A minibinder for a DUF86 domain-containing protein

The binder covers a mostly helical surface on a DUF86 domain-containing protein from Hyphomicrobiales, where leucine and methionine side chains lie among polar and charged neighbours. All structures and binding effects described here are computed, not measured.

Target sequence: MTAMKARRVRDYIEHIVAAIGRIESYVEGIDRAAFIKSSLVQDAVIRNFEIIGEAANKIRTVAPEFAQQQAHLRLELAYAMRNALTHGYDSVNLLTVWNTIHNDLPTMKQQMAEILRALKYDE

Starting 90-residue binder: PPPSAFSFNFFINLAILILAAAGGGDDGDDDDGFDKEAFKAALKVMAEQDPEFEKARAEILAIFEDDSLSPKEKRKKAMKILERYKKKIQ

Predicted structure:
């Protein structure tokens, strides 16, 4: 992967990490019931899931060899989640979002941070 | 193999979300907005992470090959299988 492609991938991964950080901040101190009742928090969270999915898709476009090498990340499925969320919300969608925030985003953030270190090291 | 960025729980929830979104698509009349390839990919990863899911995956794929079912019926049946499996693993 070229140095220019590596910089672009790093930038998109940083967007993902930042978006996860914002989601964590938005739900800090609230429980599931409060999340379900707050359209403001819901919209802010879902906007950042869209950022995550779009950044994941741009990595696949800009560096398809990297995306194939990192197939375990399933970047295409992060984009699929963004696409599903743009079709509107219901209680099933909100429960799915809540579960993803608490069960999956911490691991994703850690994985993205490890990739950032690997990309810097290879430069 | 390197650790996945996503858990099994993410993939089953994504599959459910994809099915639900298809029913509420832009025009809402048919299977428009159904991301079939992402749905199948999520099922495949779930079976790779949990071999016991392979039976459920096969049932779901058979539903989508059943020409006697409408797209709405297929999504409803697939949803029931995923919800049942999700309860089993909790």
């Amino acid at each position: 992967m070229t140095a220019m492609k590596a910089r672009r991938v790093r930038d998109y991964i940083e967007h993902i990490v930042a978006a996860i950080g914002r989601i964590e901040s938005y739900v800090e101190g609230i429980d599931r019931a409060a999340f379900i009742k707050s359209s403001l928090v819901q919209d802010a969270v879902i906007r950042n899931f869209e950022i995550i999915g779009e950044a994941a898709n741009k990595i696949r476009t800009v560096a398809p060899e990297f995306a194939q090498q990192q197939a375990h990340l399933r970047l295409e499925l992060a984009y699929a989640m963004r696409n599903a969320l743009t079709h509107g919300y219901d209680s099933v969608n909100l429960l799915t979002v809540w579960n993803t925030i608490h069960n999956d985003l911490p691991t994703m953030k850690q994985q993205m941070a490890e990739i950032l270190r690997a990309l810097k090291y290879d430069e | 193999p390197p650790p996945s960025a996503f858990s099994f729980n993410f993939f089953i929830n994504l599959a459910i979300l994809i099915l639900a979104a298809a029913g509420g698509g832009d025009d809402g009349d048919d299977d428009d907005g159904f991301d079939k390839e992402a749905f199948k990919a999520a099922l495949k990863v779930m079976a790779e992470q949990d071999p016991e899911f392979e039976k459920a995956r096969a049932e779901i794929l058979a539903i989508f090959e059943d020409d006697s079912l409408s797209p709405k019926e297929k999504r409803k049946k697939a949803m029931k299988i995923l919800e049942r499996y999700k309860k089993k693993i909790q």

The binder's first helix lies across the target's Leu77, Met81, Leu85, Thr96 and Asp104, while its second reaches Arg74. Each step mutates the template, meaning the best design so far.

1. A5V and N9S change the binder's Ala5, which rests against the target's Leu73 and Gln111, and Asn9, which grazes Asn103. The pair ranks higher and becomes the template. Val5 adds contact with the target's Met108, while Ser9 still only brushes Asn103. Extra nonpolar contact may help, but neither mutation is tested alone.

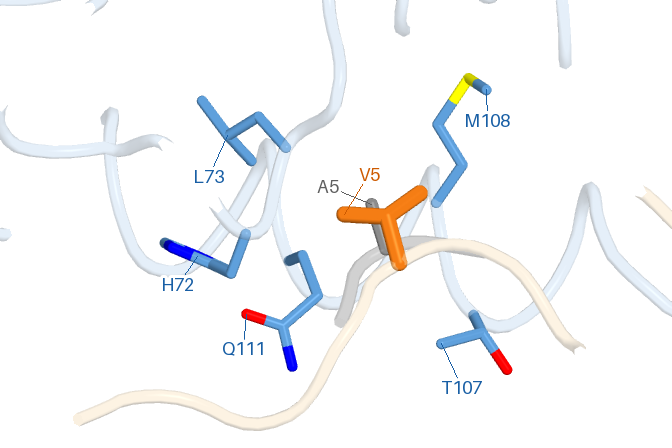
A5V near the target's Leu73, Met108 and Gln111, with the old side chain gray, the new one orange and target residues blue. In every panel, a dashed line is a polar contact in that particular model; the text counts only contacts that most of the models share.

2. A20E puts a charge at the binder's Ala20, which has no lasting target contact. The ranking is essentially unchanged, so the template stays. Glu20 reaches the target's Asn93, but contacts elsewhere both form and break, perhaps cancelling out.

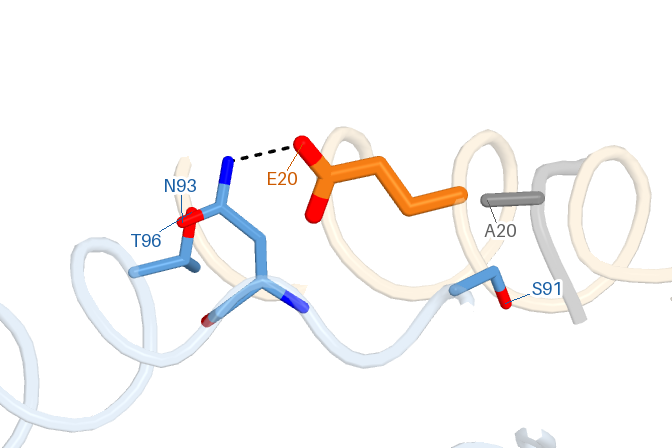
A20E with the target's Ser91, Asn93 and Thr96.

3. F6A, V45A, F64M and M79L come together. The binder's Phe6 lies against the target's Arg74, Asp104 and Met108, Val45 skims Arg74 and Leu77, and the other two make no persistent contact. The result is a predicted gain, and all four carry forward. Ala6 merely grazes the target's Thr107, but Ser9 and the backbone of Phe10 now hydrogen-bond to Asp104, and Phe10 meets Leu77. Removing bulk may let the first helix settle better, though no single mutation can be credited.

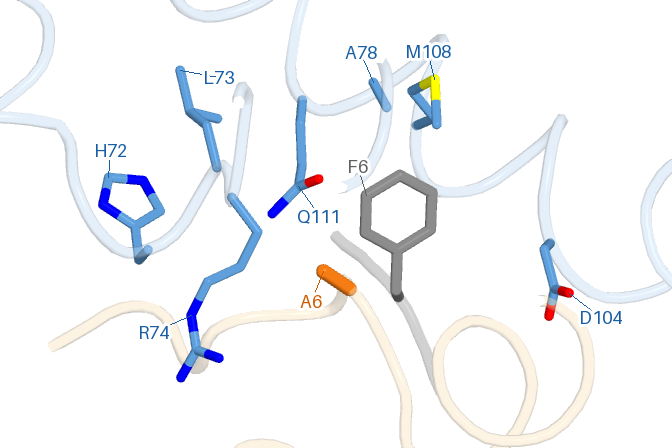
F6A with the target's Arg74, Asp104 and Met108.

4. I16M replaces the binder's Ile16, which sits against the target's Thr96. The variant ranks far lower. Met16 hardly reaches Thr96, and the binder's Phe10 loses contact with Met108. Branched isoleucine probably presents a firmer surface than flexible methionine.

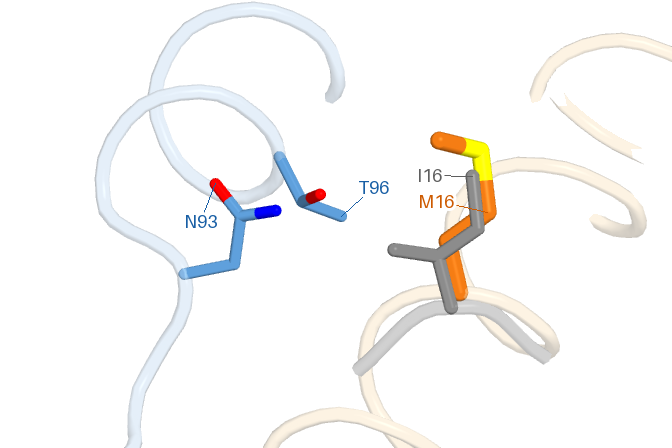
I16M with the target's Asn93 and Thr96.

5. L17F and D35E alter the binder's Leu17, nestled among the target's Met81, Leu85, Asn93 and Thr96, and Asp35, which brushes Asn83. A large predicted loss follows. The binder can no longer be placed reliably. An aromatic ring may overfill the leucine's site, although D35E could contribute.

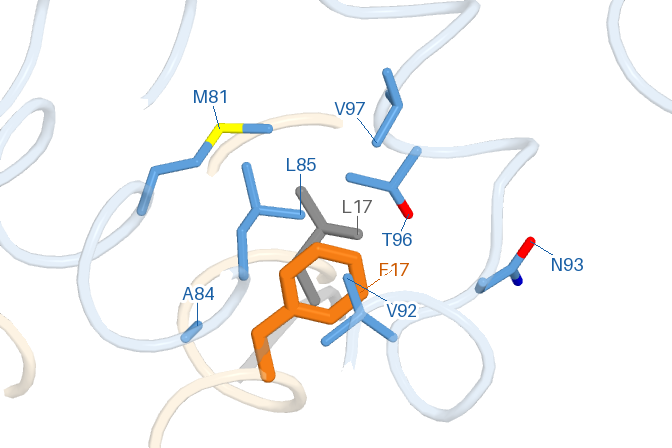
L17F among the target's Met81, Leu85, Asn93 and Thr96.

6. A41M lengthens the binder's Ala41, which makes only glancing contact with the target's Leu77. This design is predicted to bind more weakly. Met41 does reach the target's Glu76 and Leu77, so the contacts do not explain the loss.

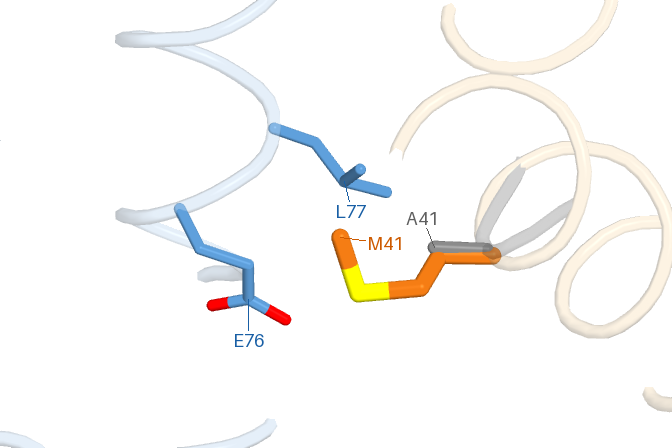
A41M with the target's Glu76 and Leu77.

7. A20T returns to the binder's Ala20, now just within reach of the target's Ser91 and Asn93. The variant ranks about level with the template, which is retained. Thr20 meets Asn93, as glutamate did, suggesting that this contact adds little.

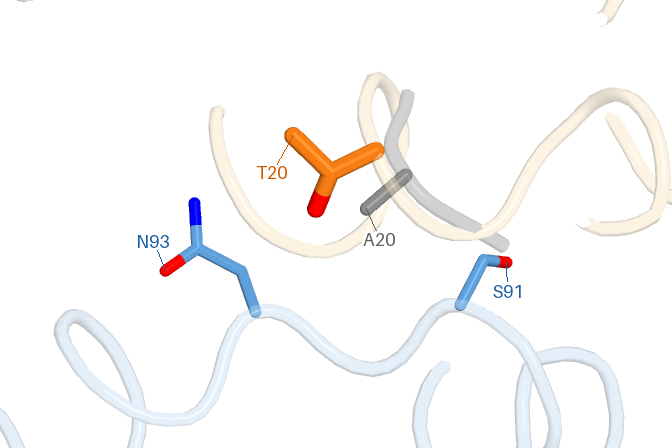
A20T with the target's Ser91 and Asn93.

8. V5E, F10M, L14Q and A41V are combined. The binder's Phe10 touches the target's Leu77, Met81, Asp104 and Met108, and Leu14 touches Leu77, Ala80 and Met81. Ala41 skims Leu77, while Val5 has no regular partner by now. The set is predicted to destabilize the complex greatly. No dependable binding arrangement emerges. Losing the ring and placing a polar amide on a nonpolar patch are both plausible causes.

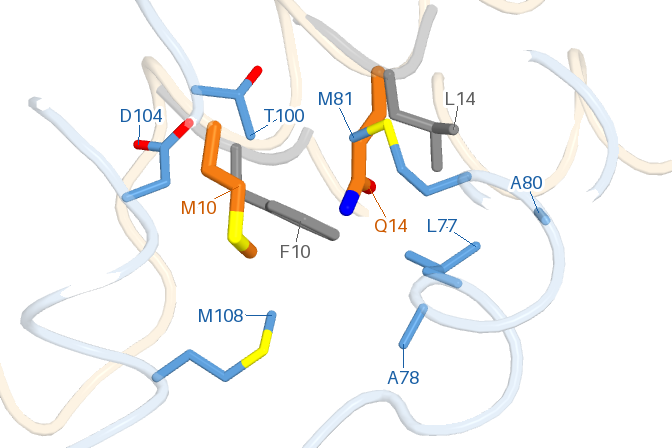
F10M and L14Q, overlaid on the template's pose, with the target's Leu77, Ala80, Met81 and Met108.

9. S9A, L14F, A38V and A41I are next. The binder's Ser9 hydrogen-bonds to the target's Asp104, Leu14 covers Leu77, Ala80 and Met81, and both alanines lightly touch Leu77, with Ala38 also near Ala80. Together they rank much lower. The binder's position becomes uncertain. Alanine lacks serine's hydroxyl, and three larger side chains may crowd the target's Leu77, but these effects cannot be separated.

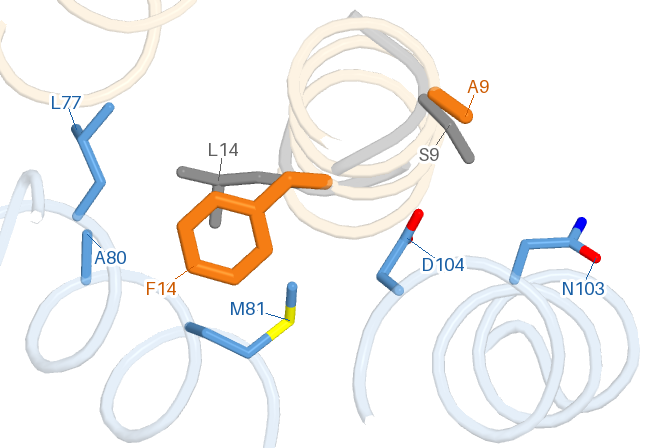
L14F and S9A, overlaid on the template's pose, with the target's Leu77, Ala80, Met81 and Asp104.

10. I16W and L17F enlarge the binder's Ile16, on the target's Thr96, and Leu17, on Met81, Leu85, Asn93 and Thr96. The predicted loss is large. No trustworthy pose is found. Both variants carrying Phe17 fare badly, consistent with a tight site, though tryptophan could be disruptive by itself.

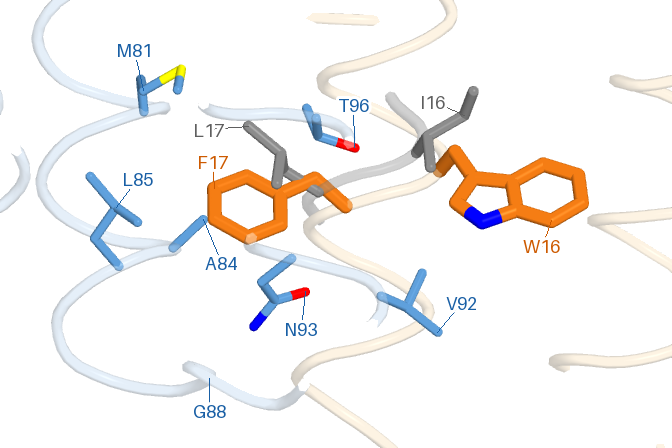
L17F and I16W with the target's Met81, Leu85, Asn93 and Thr96.

11. N13K replaces the binder's Asn13, which contacts the target's Thr96 and hydrogen-bonds to Asp104. The mutant is predicted to bind far more weakly. Its placement is unresolved. Although lysine could in principle pair with aspartate, it is probably too long to reproduce the short amide's geometry.

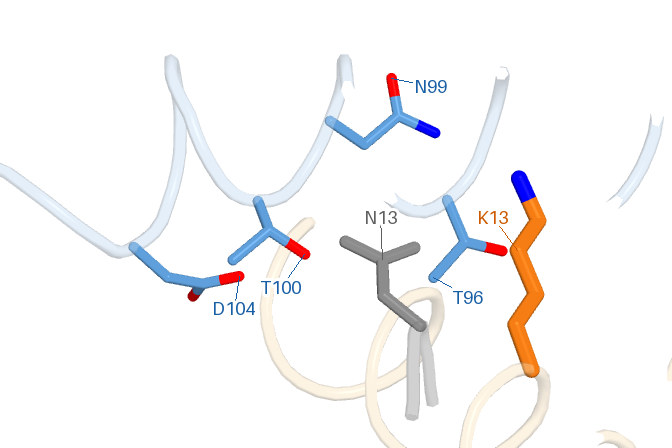
N13K with the target's Thr96, Thr100 and Asp104.

12. S9V and E48I swap the binder's Ser9, hydrogen-bonded to the target's Asp104, and Glu48, salt-bridged to Arg74. This pair falls far below the template. The model offers no reliable docking. Neither nonpolar replacement can make the original bond, so either could be responsible.

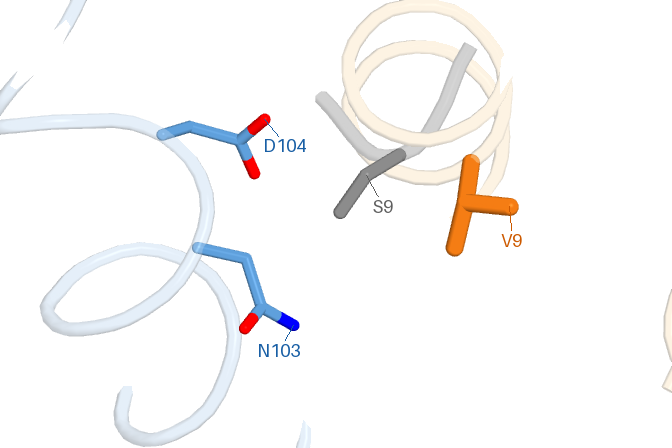
S9V with the target's Asn103 and Asp104.

13. S9N and A21S change the binder's Ser9, partner of the target's Asp104, and Ala21, which rests on Ala84. The variant ranks much lower. Ser21 keeps Ala84 and adds His87, but Asn9 only brushes Asn103. Both Ser9's and Asn13's hydrogen bonds to Asp104 disappear, as does Phe10's contact with Met108. Disruption around the aspartate is the likelier cause, though unproven.

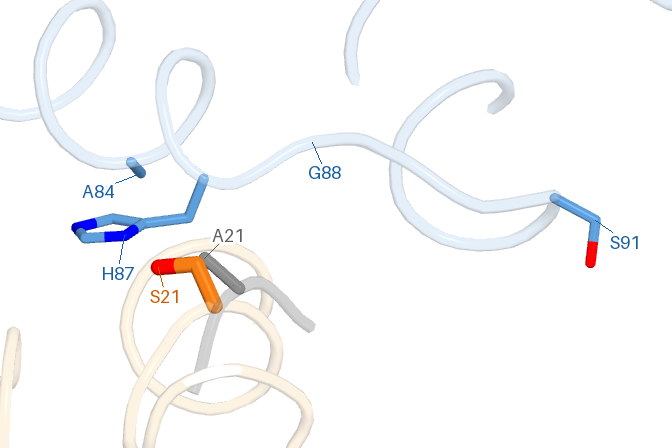
A21S with the target's Ala84, His87 and Gly88.

14. E48K reverses the charge of the binder's Glu48, which forms a salt bridge with the target's Arg74. A large predicted loss results. The binder has no well-defined placement, plausibly because attraction gives way to repulsion between two positive groups.

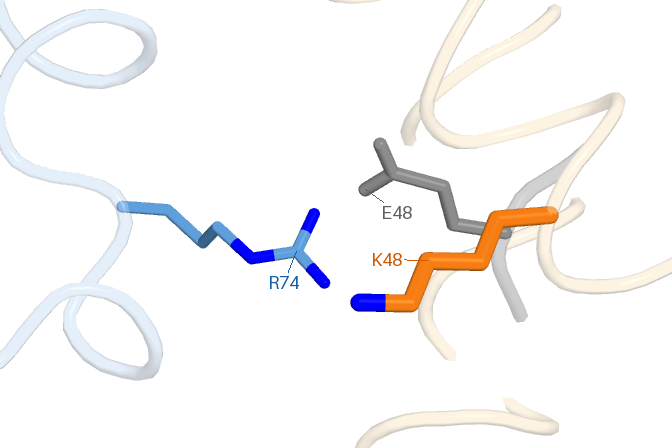
E48K with the target's Arg74.

15. L14V shortens the binder's Leu14, which lies on the target's Leu77, Ala80 and Met81. The mutation is predicted to stabilize the complex and enters the template. Val14 retains only Met81, but the binder's Phe10 gains Ala78, Ala42 gains Leu77, and Ala45 settles against Arg74. A smaller nonpolar side chain seems to let both helices approach more closely.

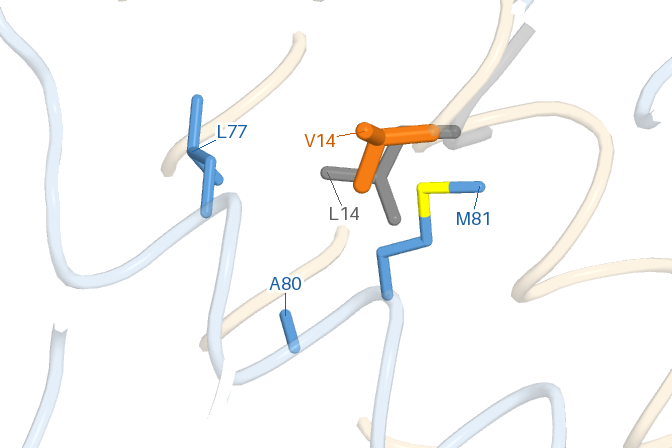
L14V with the target's Leu77, Ala80 and Met81.

16. S9N, F10Y, F11W and A20Y alter the binder's first helix. Ser9 bonds to the target's Asp104, and Phe10 touches Leu77, Ala78, Met81, Thr100, Asp104 and Met108. Phe11 lies against Arg74 and Leu77, while Ala20 grazes Asn93. The combination ranks far lower. No credible pose remains. Larger aromatics may not fit, but S9N also appeared in an earlier large loss, so the cause stays open.

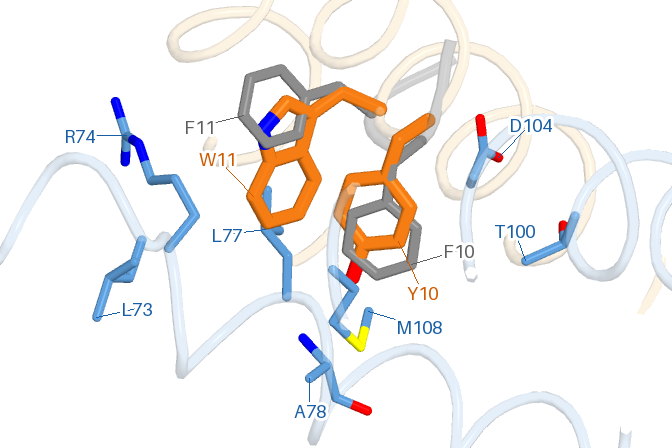
F10Y and F11W, overlaid on the template's pose, with the target's Arg74, Leu77, Asp104 and Met108.

The best design comes from step 15 and carries A5V, F6A, N9S, L14V, V45A, F64M and M79L. It ranks far above the start, with a confidently predicted interface.

Final sequence: PPPSVASFSFFINVAILILAAAGGGDDGDDDDGFDKEAFKAALKAMAEQDPEFEKARAEILAIMEDDSLSPKEKRKKALKILERYKKKIQ

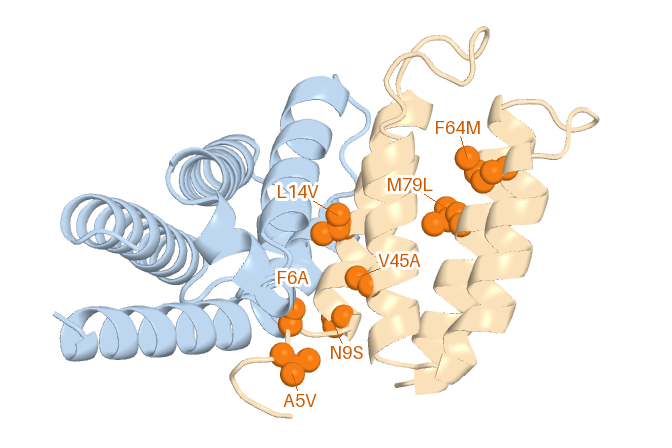
The final complex, with the target pale blue, the binder pale orange and side chains differing from the start as orange spheres.

The predictions favor a closely fitting nonpolar face on the binder's first helix: Phe10 and Phe11 around the target's Leu77, compact Val14 on Met81, Ile16 on Thr96, and Leu17 between Met81, Leu85 and Thr96. They also favor short hydrogen-bond donors, Ser9 and Asn13, facing the target's Asp104, and acidic Glu48 opposite Arg74. Single mutations support the choices at binder positions 13, 14, 16 and 48; the others rest on contacts and combined changes.

Alanines at binder positions 21, 41, 42 and 45 suit a close approach, while position 20 tolerates glutamate or threonine without benefit. The predictions argue against lysine at 13 or 48, methionine at 16 or 41 and, less certainly, aromatics at 14, 16 or 17 and replacement of Ser9.